# A minibinder for the Methylobacterium HNH nuclease

The target is the HNH nuclease from Methylobacterium, possibly a single domain of it.

Target sequence: MAAARTPRAKRPDEMTRFRAWLTANGAEVLAPTNPYEVVRFRGSQGVSIIYRSDTKPISRMTGQAAEALATFRRGEAMRFVPATGKTAPAKIEPIVRALLERDGPTCFYCDAPFSETLPPTREHLLSRTHSGPDHIANQALACQPCNLKAGHLSLVEKIRLRDRLRAERSAS

Starting binder: MQKYYDKLFEIVRAAVKGNKEEAVELLEDFMKFIGKNKDKNGKLFNPDKTEKQYKKFLKKFEKALDKKKPSAENVFLAILEFLA

Backbone model:
């Protein structure tokens, strides 16, 4: 694990201070994946990286890295809004990924787009109490509010719920 | 892809209402739809059925529709199992 920080300077070098600044402003400093990554961090726009080469201490910067470094060098603050649960591919269960590919990123019932605040949940169209199979064709993605409304409804009731919710969305 | 479930639910609606001829027509339309869209169904529905397989299924499907109160769940499941 351990970040590959350059240790042992009497005073912290610029990149050590930059990593501290990133953390203080809400970014998550990540472990490098190879020796040419000087800084790797997760910020507002996902992962950003500062690279070095054999001859240049900074050879390339990705994502927010250039903006962040410039702001740090001006002595200014920069807020990195989401610290957790935001961008990085959380481990998505294979079945949820398959359902997203199949159905797109909207709720099966209300058609609202999934987001960080409205994540997908798995829904069985025929519930197990109605002998519904565990097959992916009997599954869909629903937002949590709709999943709760659907609960243990019969298939006819789920169809009616979906029709109602979609009609309400179209009428807006 | 939710379009597939829109069509499947129309079949179930017709079946529950006792509209047997309509349910069969909607099933045939669904089969054509999934056949035309094989690459987009995510390999959930296998439309490559022989005529013999389809006629055998259709007999079972129509028999399920001839009951006093057709079961939405049984109709839905029968279609899914046929197309799995």
């Amino acid at each position: 694990m351990a970040a590959a920080r350059t240790p042992r300077a009497k005073r912290p070098d610029e990149m050590t201070r930059f990593r501290a600044w990133l953390t203080a402003n809400g970014a998550e400093v990540l472990a490098p994946t190879n020796p040419y990554e000087v800084v790797r961090f997760r910020g507002s726009q996902g992962v950003s990286i500062i690279y070095r080469s054999d001859t240049k201490p900074i050879s390339r910067m990705t994502g927010q890295a250039a903006e962040a470094l410039a702001t740090f060098r001006r002595g200014e603050a920069m807020r990195f809004v989401p610290a957790t649960g935001k961008t990085a591919p959380a481990k998505i269960e294979p079945i949820v990924r398959a359902l997203l590919e199949r159905d797109g990123p909207t709720c099966f019932y209300c058609d609202a787009p999934f987001s960080e605040t409205l994540p997908p949940t798995r829904e069985h169209l025929l519930s197990r109490t109605h002998s519904g199979p565990d097959h992916i064709a009997n599954q869909a993605l629903a937002c949590q509010p709709c999943n709760l409304k659907a609960g243990h409804l019969s298939l006819v009731e789920k169809i009616r719920l979906r029709d109602r919710l979609r009609a309400e969305r179209s009428a807006s | 892809m939710q379009k597939y479930y829109d069509k499947l639910f129309e079949i179930v609606r017709a079946a529950v209402k006792g509209n047997k001829e309509e349910a069969v027509e909607l099933l045939e339309d669904f089969m054509k739809f999934i056949g035309k869209n094989k690459d987009k169904n995510g390999k959930l529905f296998n439309p490559d059925k022989t005529e013999k397989q389809y006629k055998k299924f259709l007999k079972k499907f129509e028999k399920a529709l001839d009951k006093k109160k057709p079961s939405a769940e049984n109709v839905f499941l029968a279609i899914l199992e046929f197309l799995a």

All structures and binding effects here are computed estimates, which only experiments could confirm.

## Helix 5 and its neighboring contacts

Trial 1 makes three substitutions in the binder: F to Y at position 9, A to V at position 72 and E to Y at position 73. Predicted affinity decreases, and the variant has no reliable placement on the target. In the starting design, F9 rests against target F108 and I159, while A72 grazes target L155 and V156. E73 lies along target L126 and L155 and hydrogen-bonds to the L155 backbone. Added bulk may disturb this largely nonpolar fit, but the three effects cannot be separated.

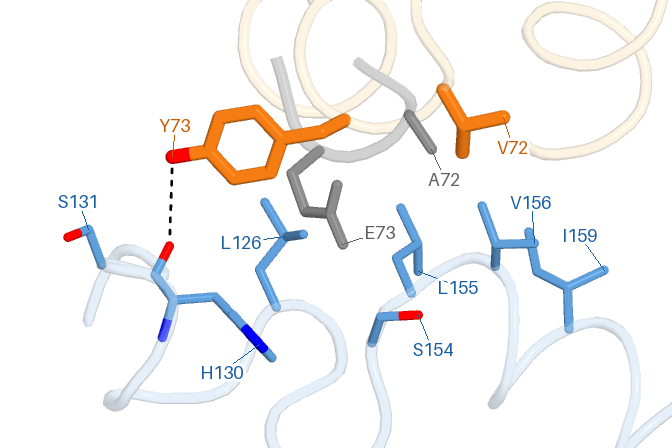
E to Y at position 73 and A to V at position 72 near target L126, L155 and V156, with old side chains gray, new ones orange and target residues blue. The close-ups each come from a single predicted structure, whose polar contacts are dashed; the description keeps to bonds found in a majority of the models.

Trial 2 combines D to F at position 6, L to E at position 44 and L to M at position 80. Predicted binding is much weaker, again without a dependable model of the complex. Phenylalanine cannot keep the salt bridge from binder D6 to target R162, and glutamate puts a charge where L44 meets target R102 and I136. Either could be costly, so little can be said about replacing L80, which sits against target A137 and N138.

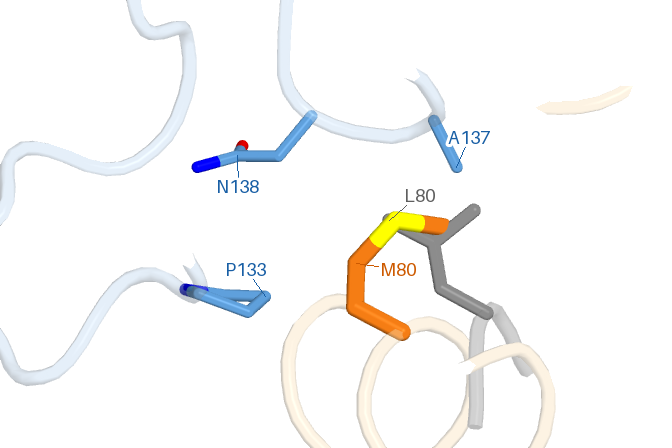
L to M at position 80, with target P133, A137 and N138.

## Helix 3 and the surface around target R102

Trial 3 changes only L to F at position 44, and predicted affinity increases. Like the leucine, the phenylalanine in helix 3 contacts target R102 and I136, but it also reaches E101. Binder K43 gains a salt bridge to that same glutamate, while binder Q2 loses a hydrogen bond to target R166. A broad ring probably covers more of the isoleucine and the carbon-rich stems of the charged residues. F44 is carried forward in the best design so far.

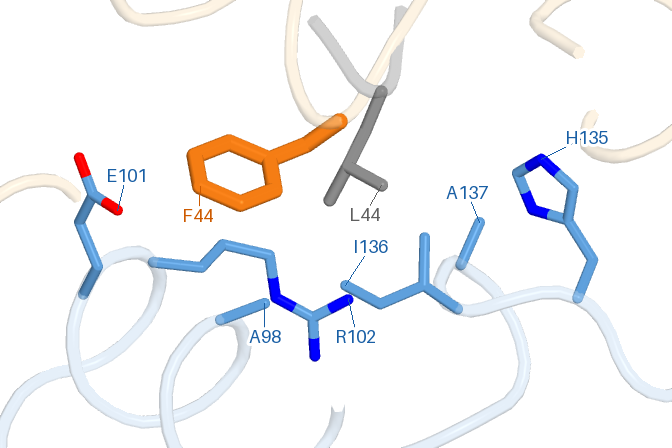
L to F at position 44, with target E101, R102 and I136.

## Helices 1 and 5 against the target's nonpolar residues

In trial 4, F to H at position 76 is expected to reduce affinity sharply. Binder F76 nestles against target L125, L126 and L155. Histidine keeps the latter two and hydrogen-bonds to target N138, but lets go of L125. Elsewhere, binder Y5 loses its hydrogen bond to target R102, while Q2 and Y4 gain bonds to the target backbone. These new polar contacts apparently cannot make up for a smaller, more polar ring among leucines.

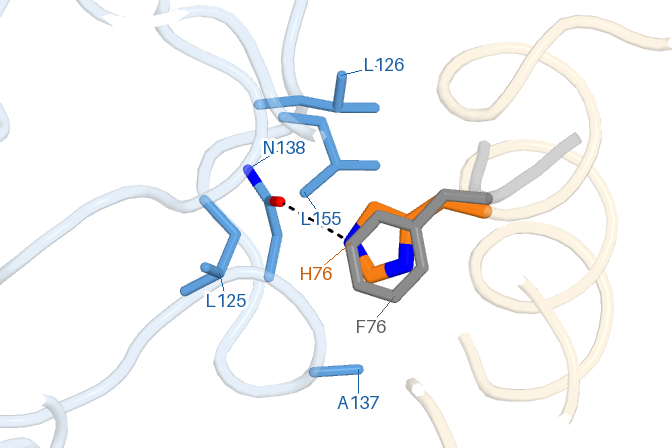
F to H at position 76, with target L125, L126, N138 and L155.

Trial 5 introduces K to M at position 3, D to R at position 6 and F to P at position 9. The result is a much poorer predicted binder than the best design so far. M3 finds a new contact with target D103, but R6 only brushes target R162, replacing a salt bridge with like charges. P9 retains target I159 and gives up F108 and R162. Proline also lacks the backbone NH that a helix needs for hydrogen bonding, so both charge repulsion and distortion of helix 1 are plausible causes.

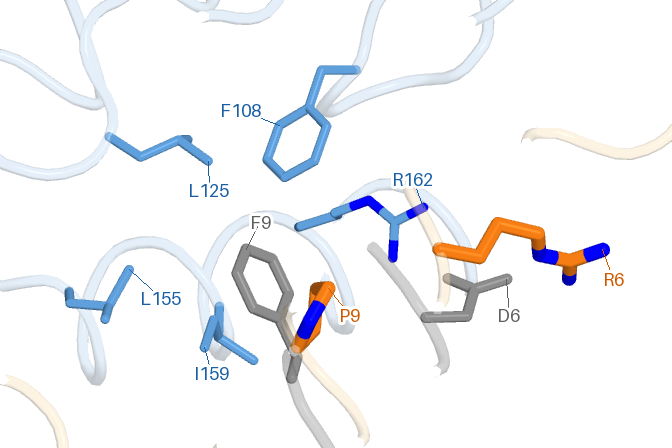
F to P at position 9 and D to R at position 6, with target F108, I159 and R162.

Trial 6 brings together F to W at position 9, L to D at position 80 and A to P at position 84. Predicted affinity decreases steeply, and the binding geometry becomes uncertain. Tryptophan may be too large for the space F9 fills beside target F108, I159 and R162, and aspartate puts a charge where L80 meets target A137 and N138. The terminal A84 has only a glancing contact with target H135 to lose. No single substitution can be blamed.

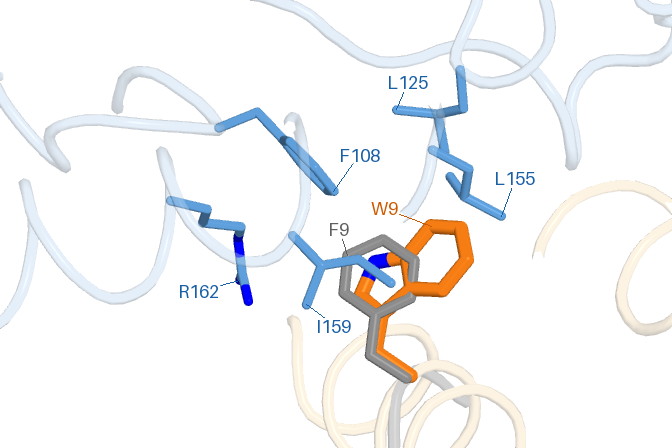
F to W at position 9, with the variant laid onto the earlier design's pose beside target F108, I159 and R162.

With Y to R at position 5, trial 7 makes predicted binding far weaker. Binder Y5 does two jobs, lying against target R102, F108 and L125 while hydrogen-bonding to R102 and the backbone of A137. Arginine touches target D103 and F108 and makes neither bond. The site seems to need a rigid ring with a polar tip, which a flexible, positively charged chain cannot imitate.

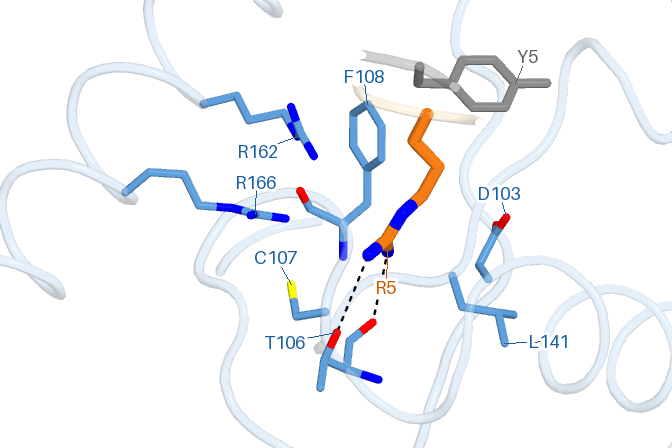
Y to R at position 5, with target D103, F108 and R162.

Trial 8 places F to D at position 76, which is expected to reduce affinity greatly. No trustworthy bound arrangement emerges. Aspartate is too short to fill the space among target L125, L126 and L155, and burying its charge would mean shedding water with little in return. Together with the histidine result, this suggests that the leucines favor a large, nonpolar partner.

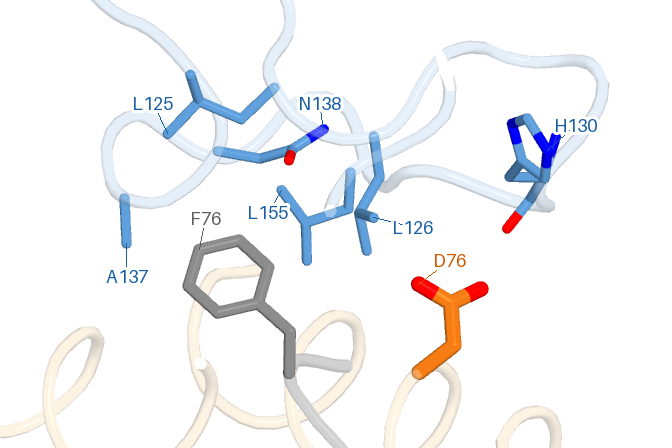
F to D at position 76, with the variant laid onto the earlier design's pose beside target L125, L126 and L155.

## Contacts at target I136, P133 and V156

Trial 9 makes the substitutions D to E at position 6, F to Q at position 44 and L to I at position 77. Predicted affinity decreases markedly. E6 preserves the salt bridge to target R162, and I77 keeps target L126 but loses P133. Q44 has no lasting contact where the ring covered target E101, R102 and I136, and the salt bridge from binder K43 disappears too. The loss at helix 3 is a likely contributor, though this trial does not isolate it.

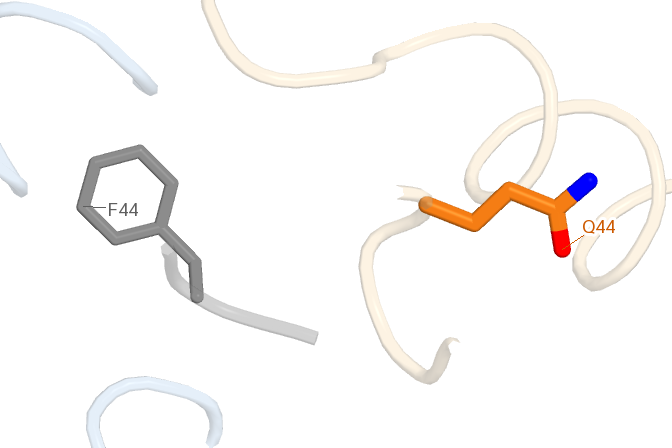
F to Q at position 44, with the old binder laid onto the new pose and no target residue close enough to be drawn.

Trial 10, A to F at position 72, gives a far poorer predicted binder. Alanine only skims target L155 and V156, whereas phenylalanine presses against both and reaches I159. Binder Q2 also gains hydrogen bonds to the target. These added contacts do not explain the outcome. One possibility is that the ring crowds a place where helix 5 needs to lie close to the target.

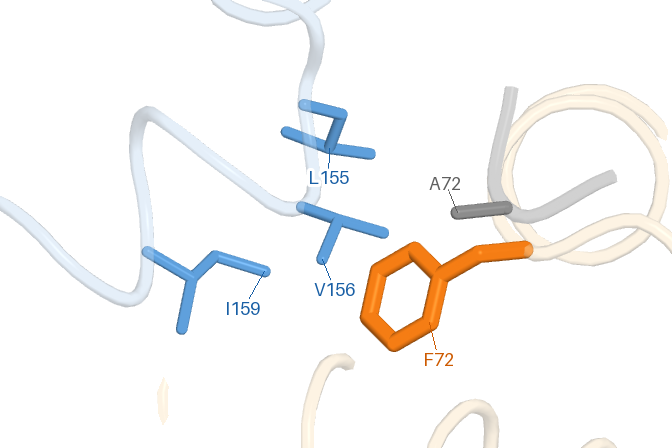
A to F at position 72, with target L155, V156 and I159.

In trial 11 the substitution is A to L at position 72, and predicted binding is again much weaker. Leucine leans on target V156 but loses the light touch on L155, which hardly accounts for so large a change. Since both an aromatic and an aliphatic replacement fare badly, size may be the limit here, even beside a nonpolar surface.

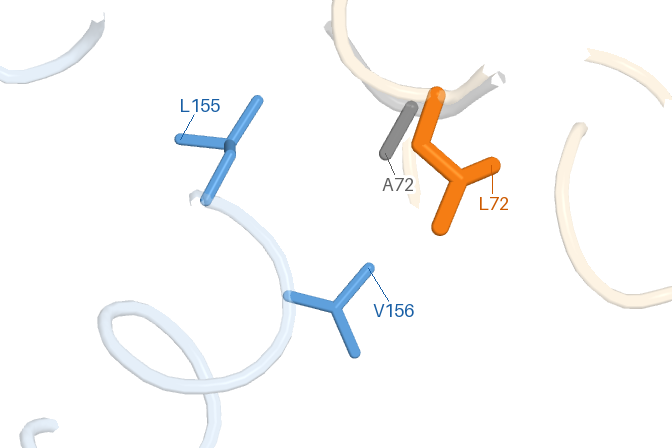
A to L at position 72, with target L155 and V156.

## The rim at target D163, E101 and H135

Trial 12 combines R to K at position 13, K to F at position 40 and A to M at position 84. Together they are expected to enhance affinity. K13 keeps the salt bridge to target D163 and adds contact with I159. F40 lies against target E101, where the lysine had no persistent partner. M84 settles on target P133 and H135, extending the alanine's faint contact, and binder L80 now reaches P133 as well. The gain may come from covering more surface while keeping the charge pair, but no one substitution can take the credit. All three are carried forward with F44 in the best design so far.

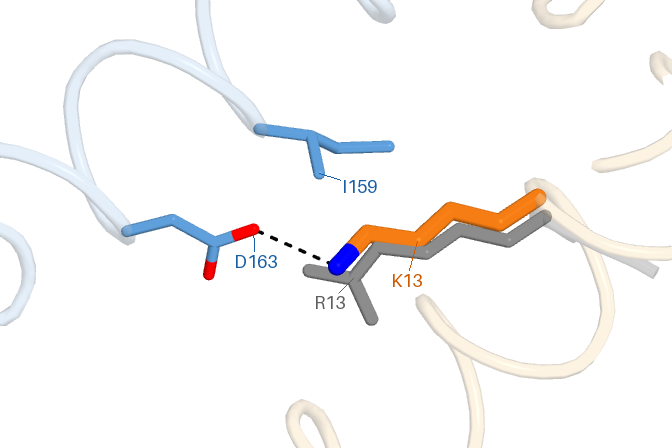
R to K at position 13, with target I159 and D163.

## The binder's N-terminal loop and the target's leucine patch

Trial 13 makes three substitutions: Q to S at position 2, A to G at position 72 and F to H at position 76. Predicted affinity decreases sharply. S2 hydrogen-bonds to target D103 but no longer reaches F108. G72 only grazes target L155 and may loosen its helix. H76 again loses target L125, and binder Y5 loses its bond to target R102. Histidine was costly on its own in trial 4, so this result says little about the glycine.

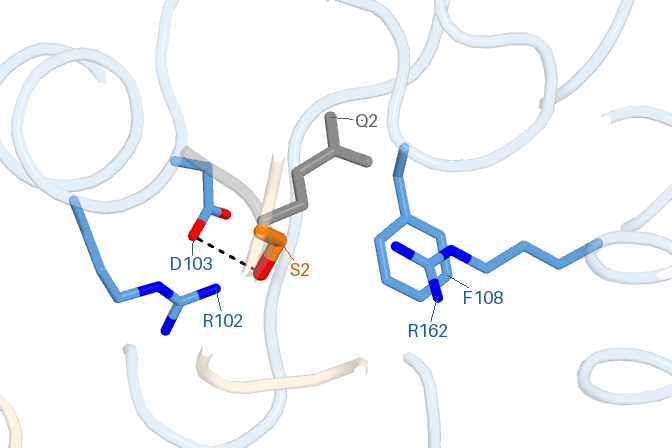
Q to S at position 2, with the old binder laid onto the new pose beside target D103 and F108.

Trial 14 changes Q to M at position 2, and predicted binding is weaker. Glutamine spans target D103 and F108, while methionine keeps only D103. Binder F40 also shifts from target E101 to R102. The two side chains are similar in length, so the amide may help seat this loop on a partly charged surface.

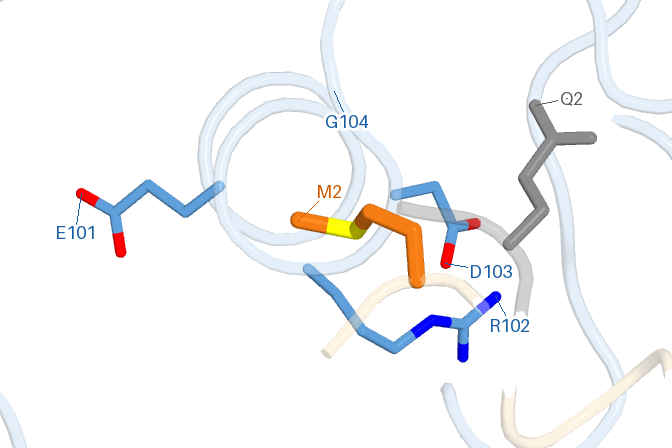
Q to M at position 2, with the old binder laid onto the new pose beside target R102 and D103.

Trial 15 applies F to H at position 76 alone to the best design so far, and yields a much poorer predicted binder. Histidine touches target L126 and L155, with no hydrogen bond to N138 this time, and binder F40 moves from target E101 to R102. Every H76 variant loses target L125, which supports the inference that the leucine patch needs full nonpolar coverage.

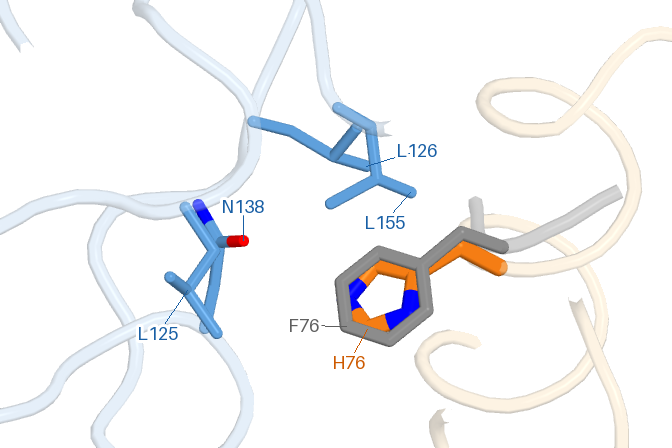
F to H at position 76, with target L125, L126, N138 and L155.

In trial 16, Q to S at position 2 is expected to reduce affinity. Serine loses target F108 and makes only marginal contact with D103 and R162. Binder Y5 leaves target R102 for Q139, and F40 loses target E101. Serine and methionine both give up F108, suggesting that glutamine's combination of reach and polarity helps hold this end of the binder in place.

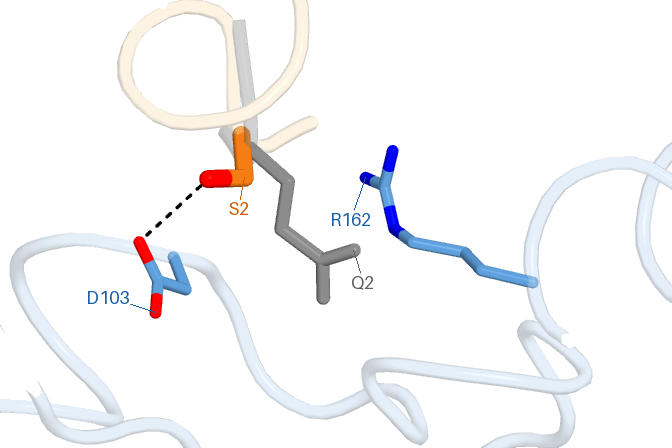
Q to S at position 2, with the old binder laid onto the new pose beside target D103 and R162.

## The whole interface

The best design overall comes from trial 12 and carries K13, F40, F44 and M84. Its predicted binding is far stronger than that of the starting design, and its interface is modelled with confidence.

Final binder: MQKYYDKLFEIVKAAVKGNKEEAVELLEDFMKFIGKNKDFNGKFFNPDKTEKQYKKFLKKFEKALDKKKPSAENVFLAILEFLM

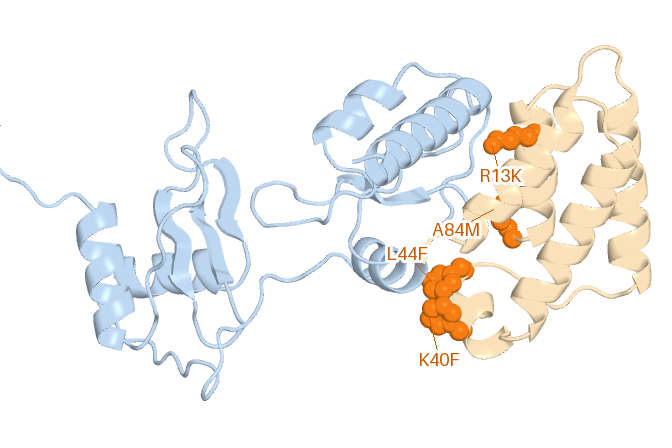
The final complex, with the target pale blue, the binder pale orange and the side chains that differ from the start as orange spheres.

The predictions favor an aromatic core on the binder: F76 against target L125, L126 and L155, and Y5 against target R102, F108 and L125 with its hydrogen bonds intact. They also prefer phenylalanine to leucine at position 44, beside target R102 and I136. Binder F9 and V12 cover target I159, and E73, L77 and L80 line the target's loops, although none of these is tested alone.

Around the core, the favored design pairs binder D6 with target R162, K13 with target D163 and K43 with target E101. It keeps glutamine at position 2 and extends its rim with F40 and M84, whose benefit is seen only together with K13. The predictions argue against polar or charged residues at position 76, arginine at position 5, and bulky side chains at position 72, where alanine is favored even over residues that touch more of the target.